The binder covers a mostly helical surface of a DNA alkylation repair enzyme from Streptococcus, together with neighbouring loop residues. It is a nanobody of 119 residues, and both chains are numbered sequentially, with no antibody numbering scheme. All structures and binding changes here are computed by a predictive model, not measured.

Target sequence: MDLFLSLERKFKAASDKEVSKQQEAYLRHHFKCYGIKSPERRMLYKELIKAAKRQAKIDWQLLDKCWQSDYREYHHFVLDYLLAMSQFLTYNDCSRLEFYARHQQWWDSIDVLTKIFGNLSLKDDKVMNLLSEWSLDQDFWMRRLAIEHQLGFKEKTNTDILSLFILRNTGSQEFFINKAIGWALRDYSKYNKVWVKDFISNHCDELSTLSIREGSKYL

Starting binder sequence: QVQLQESGGGLVQPGGSLRLSCAASGFTFSTYESSWVRQAPGEGREWVSSIIDKGGPTYYADSVKGRFTIARDNVKNTLYLLMDSLKSDDTAVYYCARVPRGGSGNISWGQGTQVTVSS

Folding the sequences together gives this model.
Amino acid sequence: MDLFLSLERKFKAASDKEVSKQQEAYLRHHFKCYGIKSPERRMLYKELIKAAKRQAKIDWQLLDKCWQSDYREYHHFVLDYLLAMSQFLTYNDCSRLEFYARHQQWWDSIDVLTKIFGNLSLKDDKVMNLLSEWSLDQDFWMRRLAIEHQLGFKEKTNTDILSLFILRNTGSQEFFINKAIGWALRDYSKYNKVWVKDFISNHCDELSTLSIREGSKYL
Amino acid sequence: QVQLQESGGGLVQPGGSLRLSCAASGFTFSTYESSWVRQAPGEGREWVSSIIDKGGPTYYADSVKGRFTIARDNVKNTLYLLMDSLKSDDTAVYYCARVPRGGSGNISWGQGTQVTVSS
Repeated sequence: MDLFLSLERKFKAASDKEVSKQQEAYLRHHFKCYGIKSPERRMLYKELIKAAKRQAKIDWQLLDKCWQSDYREYHHFVLDYLLAMSQFLTYNDCSRLEFYARHQQWWDSIDVLTKIFGNLSLKDDKVMNLLSEWSLDQDFWMRRLAIEHQLGFKEKTNTDILSLFILRNTGSQEFFINKAIGWALRDYSKYNKVWVKDFISNHCDELSTLSIREGSKYL
Repeated sequence: QVQLQESGGGLVQPGGSLRLSCAASGFTFSTYESSWVRQAPGEGREWVSSIIDKGGPTYYADSVKGRFTIARDNVKNTLYLLMDSLKSDDTAVYYCARVPRGGSGNISWGQGTQVTVSS
């Protein structure tokens, strides 16, 4: 049984030329798209993911084959699959997840992987060693992943790590980095406005205007 | 030429103390993040502590917080790690590192100094 061919048949049958054109433009032509809107796309592989959850087993061969595709729907399938299977991921899977993070990069894939690595960091302290290295990576997508890994942590946020990873990245000219800093600060401010206000006040000379503006939205 | 030279490692009993030093030359020491990273036998590298440039904030891994203190002397161009209440789990080669800001440039590493905590 070839689940990749099964997915391919479903994607081709659901493809829409006009949606494909719109999605490819939205992704700035970095990827091809069959042209399937997200609710329909998720319905196409809903039963496949349910079966994987019942078996409690990640089909890495299928995921690798999907990740190598030129079509973005396969990449979203991999990400949806891994999120649904998050309870079964361990530190030993991090090298494979890093491969996904370093390939097929755009904000839509990196930001899902931040949630996966964020969940792993709460389960295993060794994941922090990887995230700390990635906060200094030459690849800014890996730095963005590190900066954002605590999104949604609320009371579980380690503010020393939040501060360190942000300060390692002040001075960057990369839009996606400065936007990630702003998002991380804005998100945490929903839980602790005082800390974020103090952080911005203490580091305003180092933070970009974009990061300050985005991070201050709820202050 | 960037140079980082660690010293001060050695054998110590559990509960003991050591001070590591890292002499830096060939760059403007006060403008870079300086870090201590350690590697135990058979393990990956573990970040230990950082001090952001010039007198900026200090940071510690949870495993060493409250026991280790990072400090820098910008006149002598020397980074320190004061290690108290040492445990067997602290046994590793300790490296100092110069860390470029914003992902530009490469991390520069020292050659390491061995710390062994054994009864």

Each round makes one or more replacements in the incumbent, the best design so far, and is judged against it. Replacements are always in the binder.

Q: What verdict would you give p.Tyr59Lys for binding the target?

A: Unfavourable; predicted binding goes down sharply. In the starting design, Tyr59 in CDR2 lies against target Asp160, Ser163 and Leu164 and hydrogen bonds to Ser163. With lysine, the model cannot place the binder reliably. Lysine could in principle pair with the aspartate, but a flexible, charged chain is probably a poor substitute for a broad ring resting on a helix.

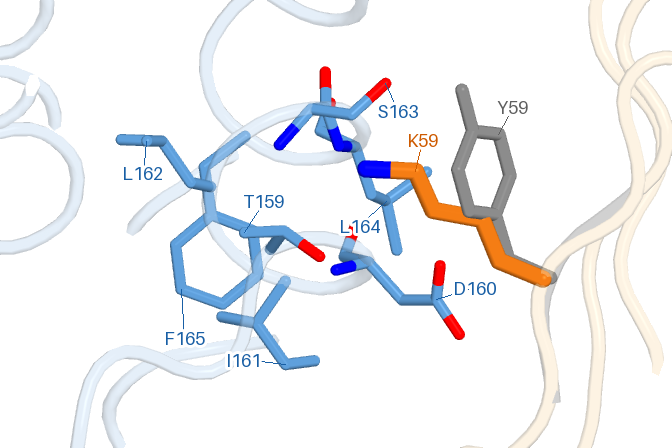
The p.Tyr59Lys variant is laid onto the earlier design's pose, with the old side chain gray, the new one orange and target residues, including Asp160, Ser163 and Leu164, blue. These views use one predicted model apiece and draw its polar contacts as dashes; a bond that most other predictions lack is treated as absent in the text.

Q: I'm deciding whether to order the p.Glu33Ser variant. Does it bind better or worse than the incumbent?

A: Worse; modelled binding drops a long way. Glu33 in CDR1 rests against target Arg168 and forms a salt bridge with it. The serine variant has no dependable docked position, plausibly because serine is short and brings no negative charge to meet the arginine.

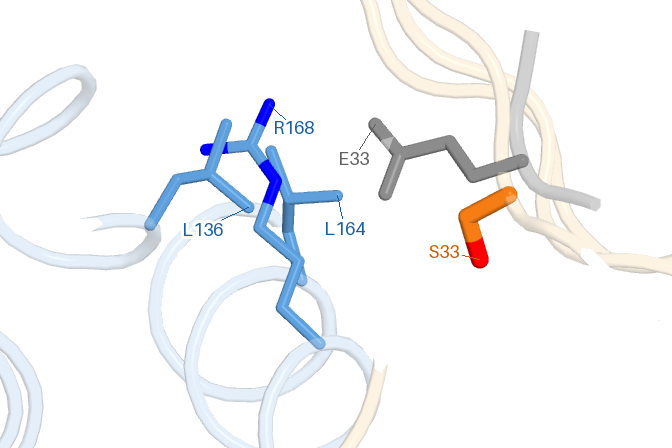
The p.Glu33Ser replacement is shown with target Leu136, Leu164 and Arg168.

Q: If p.Arg101Lys and p.Gly102Ser were made together, would binding suffer?

A: Yes, it is predicted to suffer badly. In CDR3, Arg101 hydrogen bonds to target Thr170 and forms a salt bridge with Glu206, while the binder's Gly102 backbone bonds to target Arg143 and to the backbone of Arg168. The variant's placement is uncertain. Lysine keeps the charge but has fewer hydrogen bond donors, and serine may restrict a closely fitted loop. This round cannot divide the blame between them.

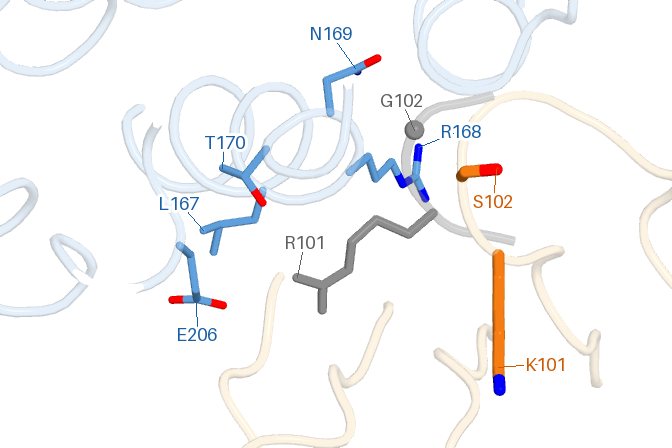
The p.Arg101Lys and p.Gly102Ser replacements are shown with target Arg168, Thr170 and Glu206.

Q: What happens to affinity when p.Glu33Trp is introduced?

A: Predicted affinity falls steeply. Tryptophan cannot reproduce the salt bridge from Glu33 to target Arg168, and no convincing complex emerges. Since a small and a large neutral residue both fare poorly, the position seems to need more than filled space.

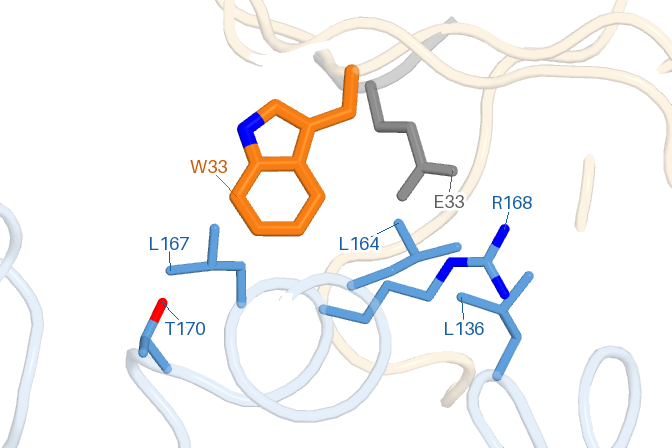
The p.Glu33Trp variant is laid onto the earlier design's pose beside target Leu136, Leu164 and Arg168.

Q: Does p.Ile52Met reduce how well the binder holds onto the target?

A: No, the modelled hold becomes much firmer, and this variant is the new incumbent. Ile52 in CDR2 only grazes target Leu164, whereas methionine brushes both Leu164 and Leu167. Its longer, unbranched, nonpolar chain may settle more easily beside these leucines, although such light contacts do not fully explain so large a gain.

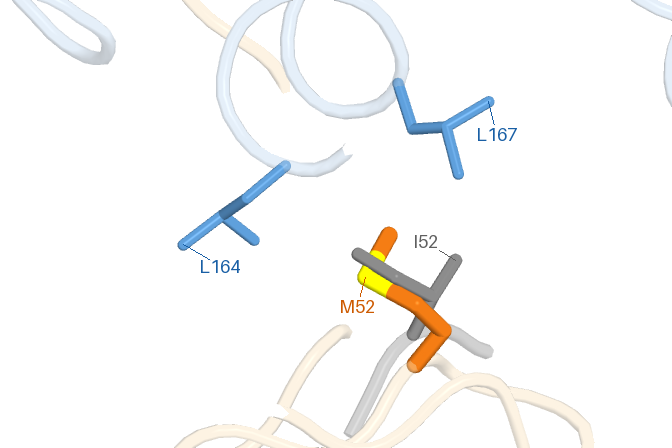
The p.Ile52Met replacement is shown with target Leu164 and Leu167.

Q: Should p.Met52Glu be considered a gain-of-binding variant?

A: No, it is predicted to lose binding heavily. Methionine's light contact with target Leu164 and Leu167 gives way to an unresolved binding mode. Glutamate has similar reach, so the likely problem is the cost of putting a charge beside nonpolar side chains. Met52 stays.

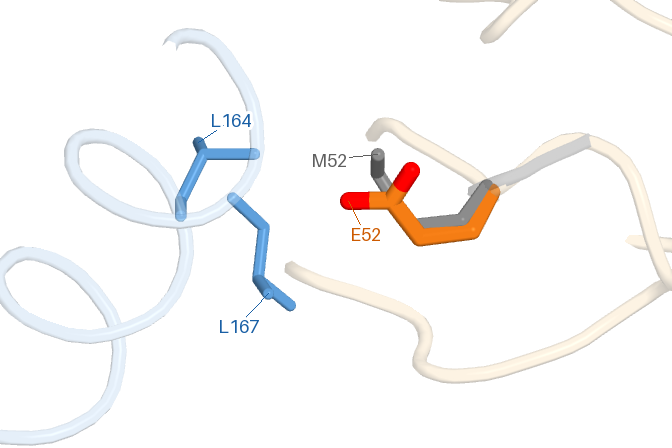
The p.Met52Glu variant is laid onto the earlier design's pose beside target Leu164 and Leu167.

Q: What verdict would you give p.Ser34Thr combined with p.Asn106Arg?

A: Favourable; computed binding goes up, and both replacements are carried forward. Position 34 in CDR1 has no consistent target contact as either serine or threonine. In CDR3, Asn106 skims target Gln138, while Arg106 finds no lasting partner. The backbone of binder Gly103 does gain a hydrogen bond to Gln138, suggesting an indirect effect on loop shape, but neither replacement can be credited alone.

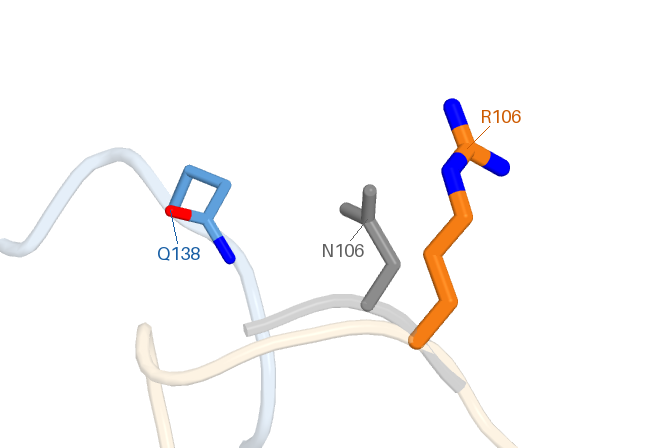
The p.Asn106Arg replacement is shown with target Gln138.

Q: Suppose I order the p.Asp53Arg variant. Does it bind better or worse than the incumbent?

A: Better; predicted binding improves, making this the incumbent. Asp53 in CDR2 sits near target Glu206, negative beside negative. Arginine forms a salt bridge with that glutamate and a hydrogen bond to the backbone of target Leu167. Turning repulsion into attraction apparently outweighs the losses elsewhere: binder Arg101 gives up its own bond to that backbone, and binder Ile107 no longer rests on target Leu136.

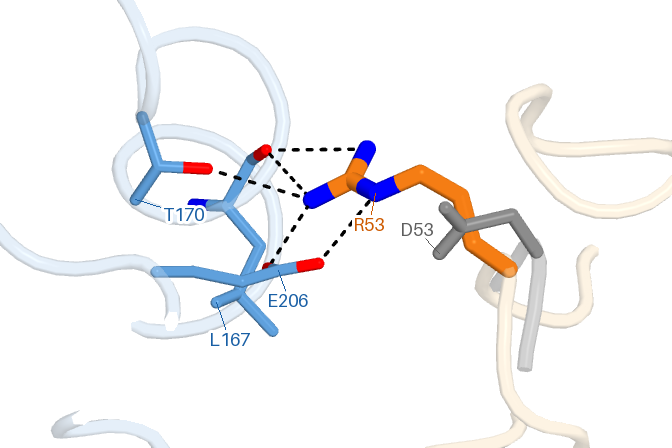
The p.Asp53Arg replacement is shown with target Leu167, Thr170 and Glu206.

Q: If p.Arg53Ala and p.Gly105Ser were made, would binding suffer?

A: Yes, severely, according to the prediction. The incumbent's Arg53 engages target Glu206 and the Leu167 backbone, while its Gly105 in CDR3 lightly meets target Gln138. The variant settles into no trustworthy arrangement. Alanine can make neither of arginine's bonds, which is a likely cause, though serine may also disturb CDR3.

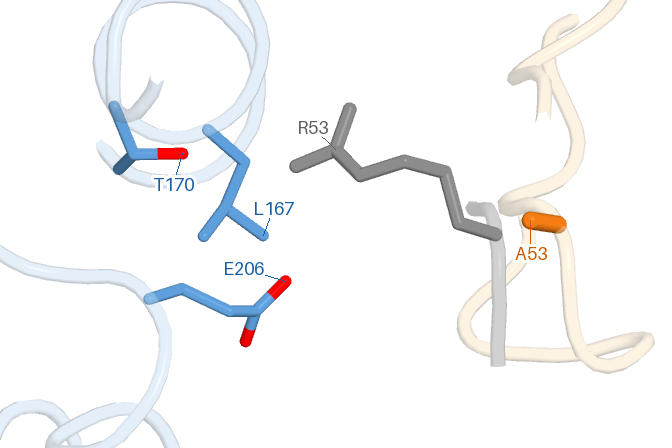
The p.Arg53Ala replacement is shown with target Leu167, Thr170 and Glu206.

Q: What happens to affinity when p.Tyr59Arg is introduced?

A: Computed affinity falls far below the incumbent's. Tyrosine covers target Asp160, Ser163 and Leu164 and bonds to the serine, whereas arginine leaves the docking in doubt. As with lysine, a positive charge near the aspartate does not appear to repay the loss of the ring.

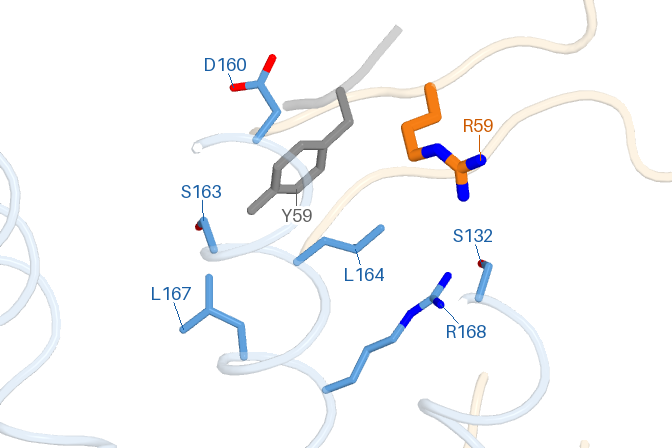
The p.Tyr59Arg replacement is shown with target Asp160, Ser163 and Leu164.

Q: May I ask whether p.Tyr59Asn together with p.Arg101Thr reduces the binder's hold?

A: Yes, the predicted hold is greatly reduced. Tyr59 lies along the target helix at Ser163. By this round, binder Arg101 leans on target Arg168 and Thr170, bonds to the Thr170 backbone and pairs with Glu206. The variant yields no reliable complex. Both new side chains are polar but probably too short to preserve those contacts, and threonine also lacks the charge. Their separate costs are unknown.

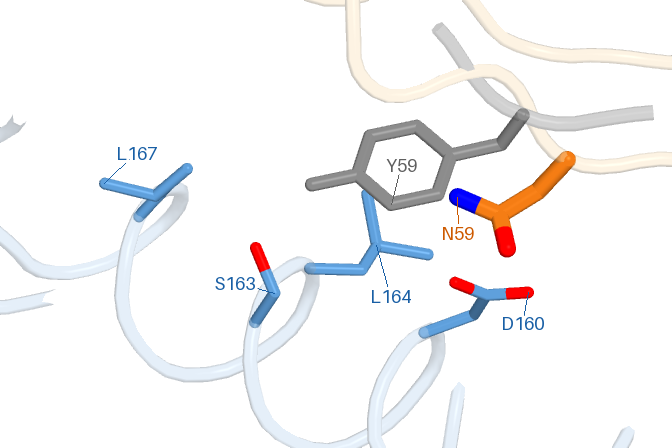
The p.Tyr59Asn replacement is shown with target Asp160, Ser163 and Leu164.

Q: Should p.Gly102Gln be considered a gain-of-binding variant?

A: No, the model predicts a large loss of binding. Gly102 makes a backbone-to-backbone hydrogen bond with target Arg168. Glutamine instead lies against target Ser172, and binder Arg101 loses its salt bridge to Glu206. Making room for a side chain seems to shift the loop, so a new contact comes at the expense of more valuable ones.

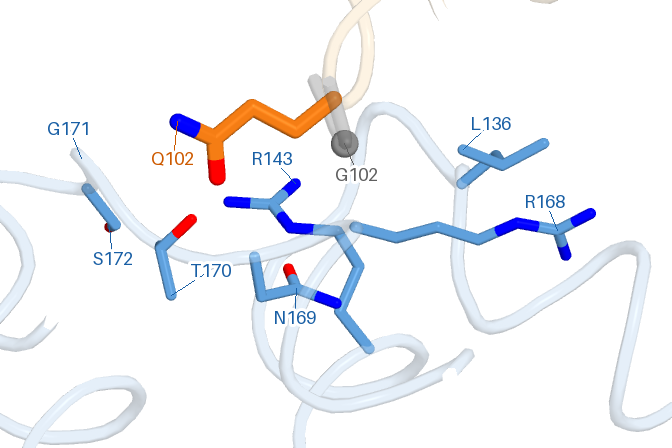
The p.Gly102Gln replacement is shown with target Arg143, Arg168 and Ser172.

Q: What verdict would you give p.Met52Trp combined with p.Gly102Arg?

A: Unfavourable; expected binding goes down a great deal. In the incumbent, Met52 now sits against target Leu167, and Gly102 bonds to the backbone of target Arg168. With both enlarged, the model finds no clear fit. Crowding is plausible at either site, and the previous round casts suspicion on position 102, so tryptophan at 52 cannot be judged separately.

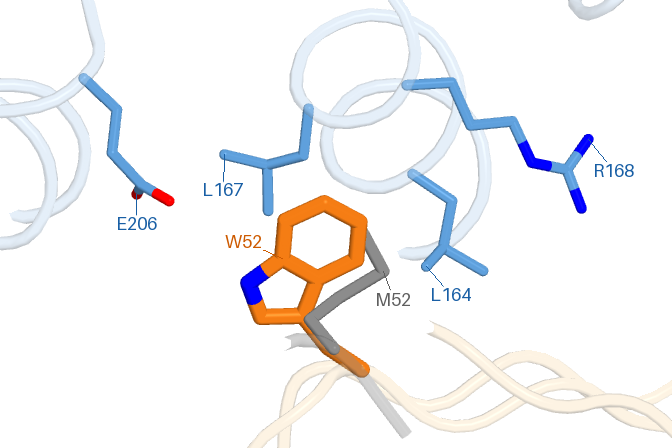
The p.Met52Trp replacement is shown with target Leu164, Leu167 and Arg168.

Q: I'm considering the p.Arg53Gln variant. Does it bind better or worse than the incumbent?

A: Worse; predicted binding drops. Glutamine keeps no steady contact where arginine reaches target Glu206 and the Leu167 backbone. Salt bridges from binder Lys54 to target Asp205 and from binder Arg101 to Glu206 also disappear, although binder Ile107 returns to target Leu136. This suggests that polarity alone is insufficient beside these acidic residues, and that Arg53 helps position the binder's other charged groups.

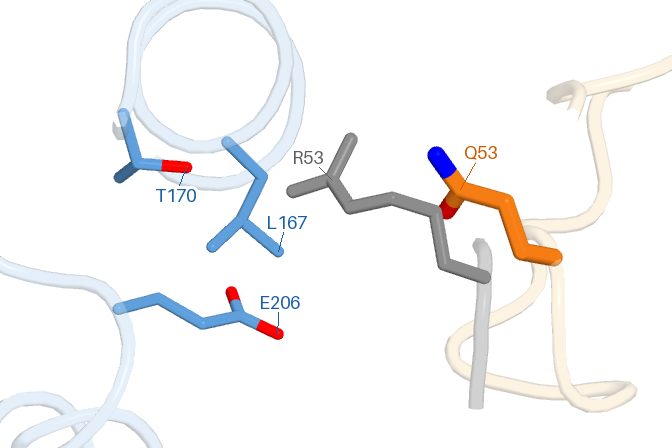
The p.Arg53Gln replacement is shown with target Leu167, Thr170 and Glu206.

Q: If p.Glu33Asp were made, would binding suffer?

A: Yes, modelled binding suffers. Aspartate loses glutamate's salt bridge to target Arg168 and merely grazes Leu167. Elsewhere, binder Arg101 moves against Leu167 and takes over the hydrogen bond to its backbone from Arg53, while the binder's Gly105 backbone gains a bond to target Gln138. The charge is unchanged, so a side chain one carbon shorter probably lacks the necessary reach.

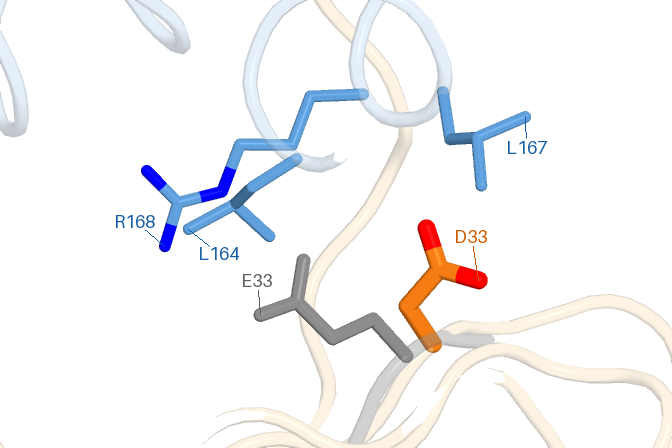
The p.Glu33Asp replacement is shown with target Leu164, Leu167 and Arg168.

The best design overall carries p.Ser34Thr, p.Ile52Met, p.Asp53Arg and p.Asn106Arg. It is predicted to bind far better than the starting design, and its interface is modelled with confidence.

Final binder sequence: QVQLQESGGGLVQPGGSLRLSCAASGFTFSTYETSWVRQAPGEGREWVSSIMRKGGPTYYADSVKGRFTIARDNVKNTLYLLMDSLKSDDTAVYYCARVPRGGSGRISWGQGTQVTVSS

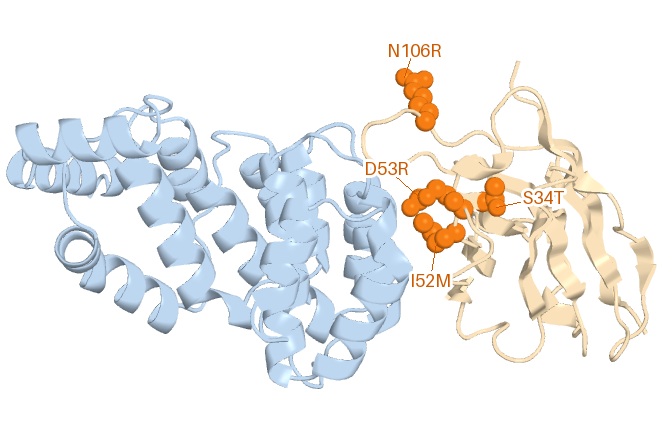
The whole final complex is shown with the target pale blue, the binder pale orange and the side chains that differ from the start as orange spheres.

Against this target, the predictions favour matched charges around a nonpolar stretch of helix. Binder Glu33 supplies both the charge and the length to meet target Arg168. Binder Arg53 and Arg101 pair with target Glu206, and binder Lys54 with target Asp205. Along the helix, the preferred residues are aromatic Tyr59, over target Asp160, Ser163 and Leu164, and flexible, nonpolar Met52, beside target Leu167. In CDR3, glycine at 102 appears to let the two backbones meet. Binder Pro57, Val99 and Gly103 add further contacts, though they, like Lys54, are never varied. Thr34 and Arg106 are favoured as a pair despite having no steady target contact.

The predictions argue against a neutral or shortened side chain at binder position 33, a negative charge at 52, an acidic or neutral residue at 53, a basic chain in place of the ring at 59, and added bulk at 102.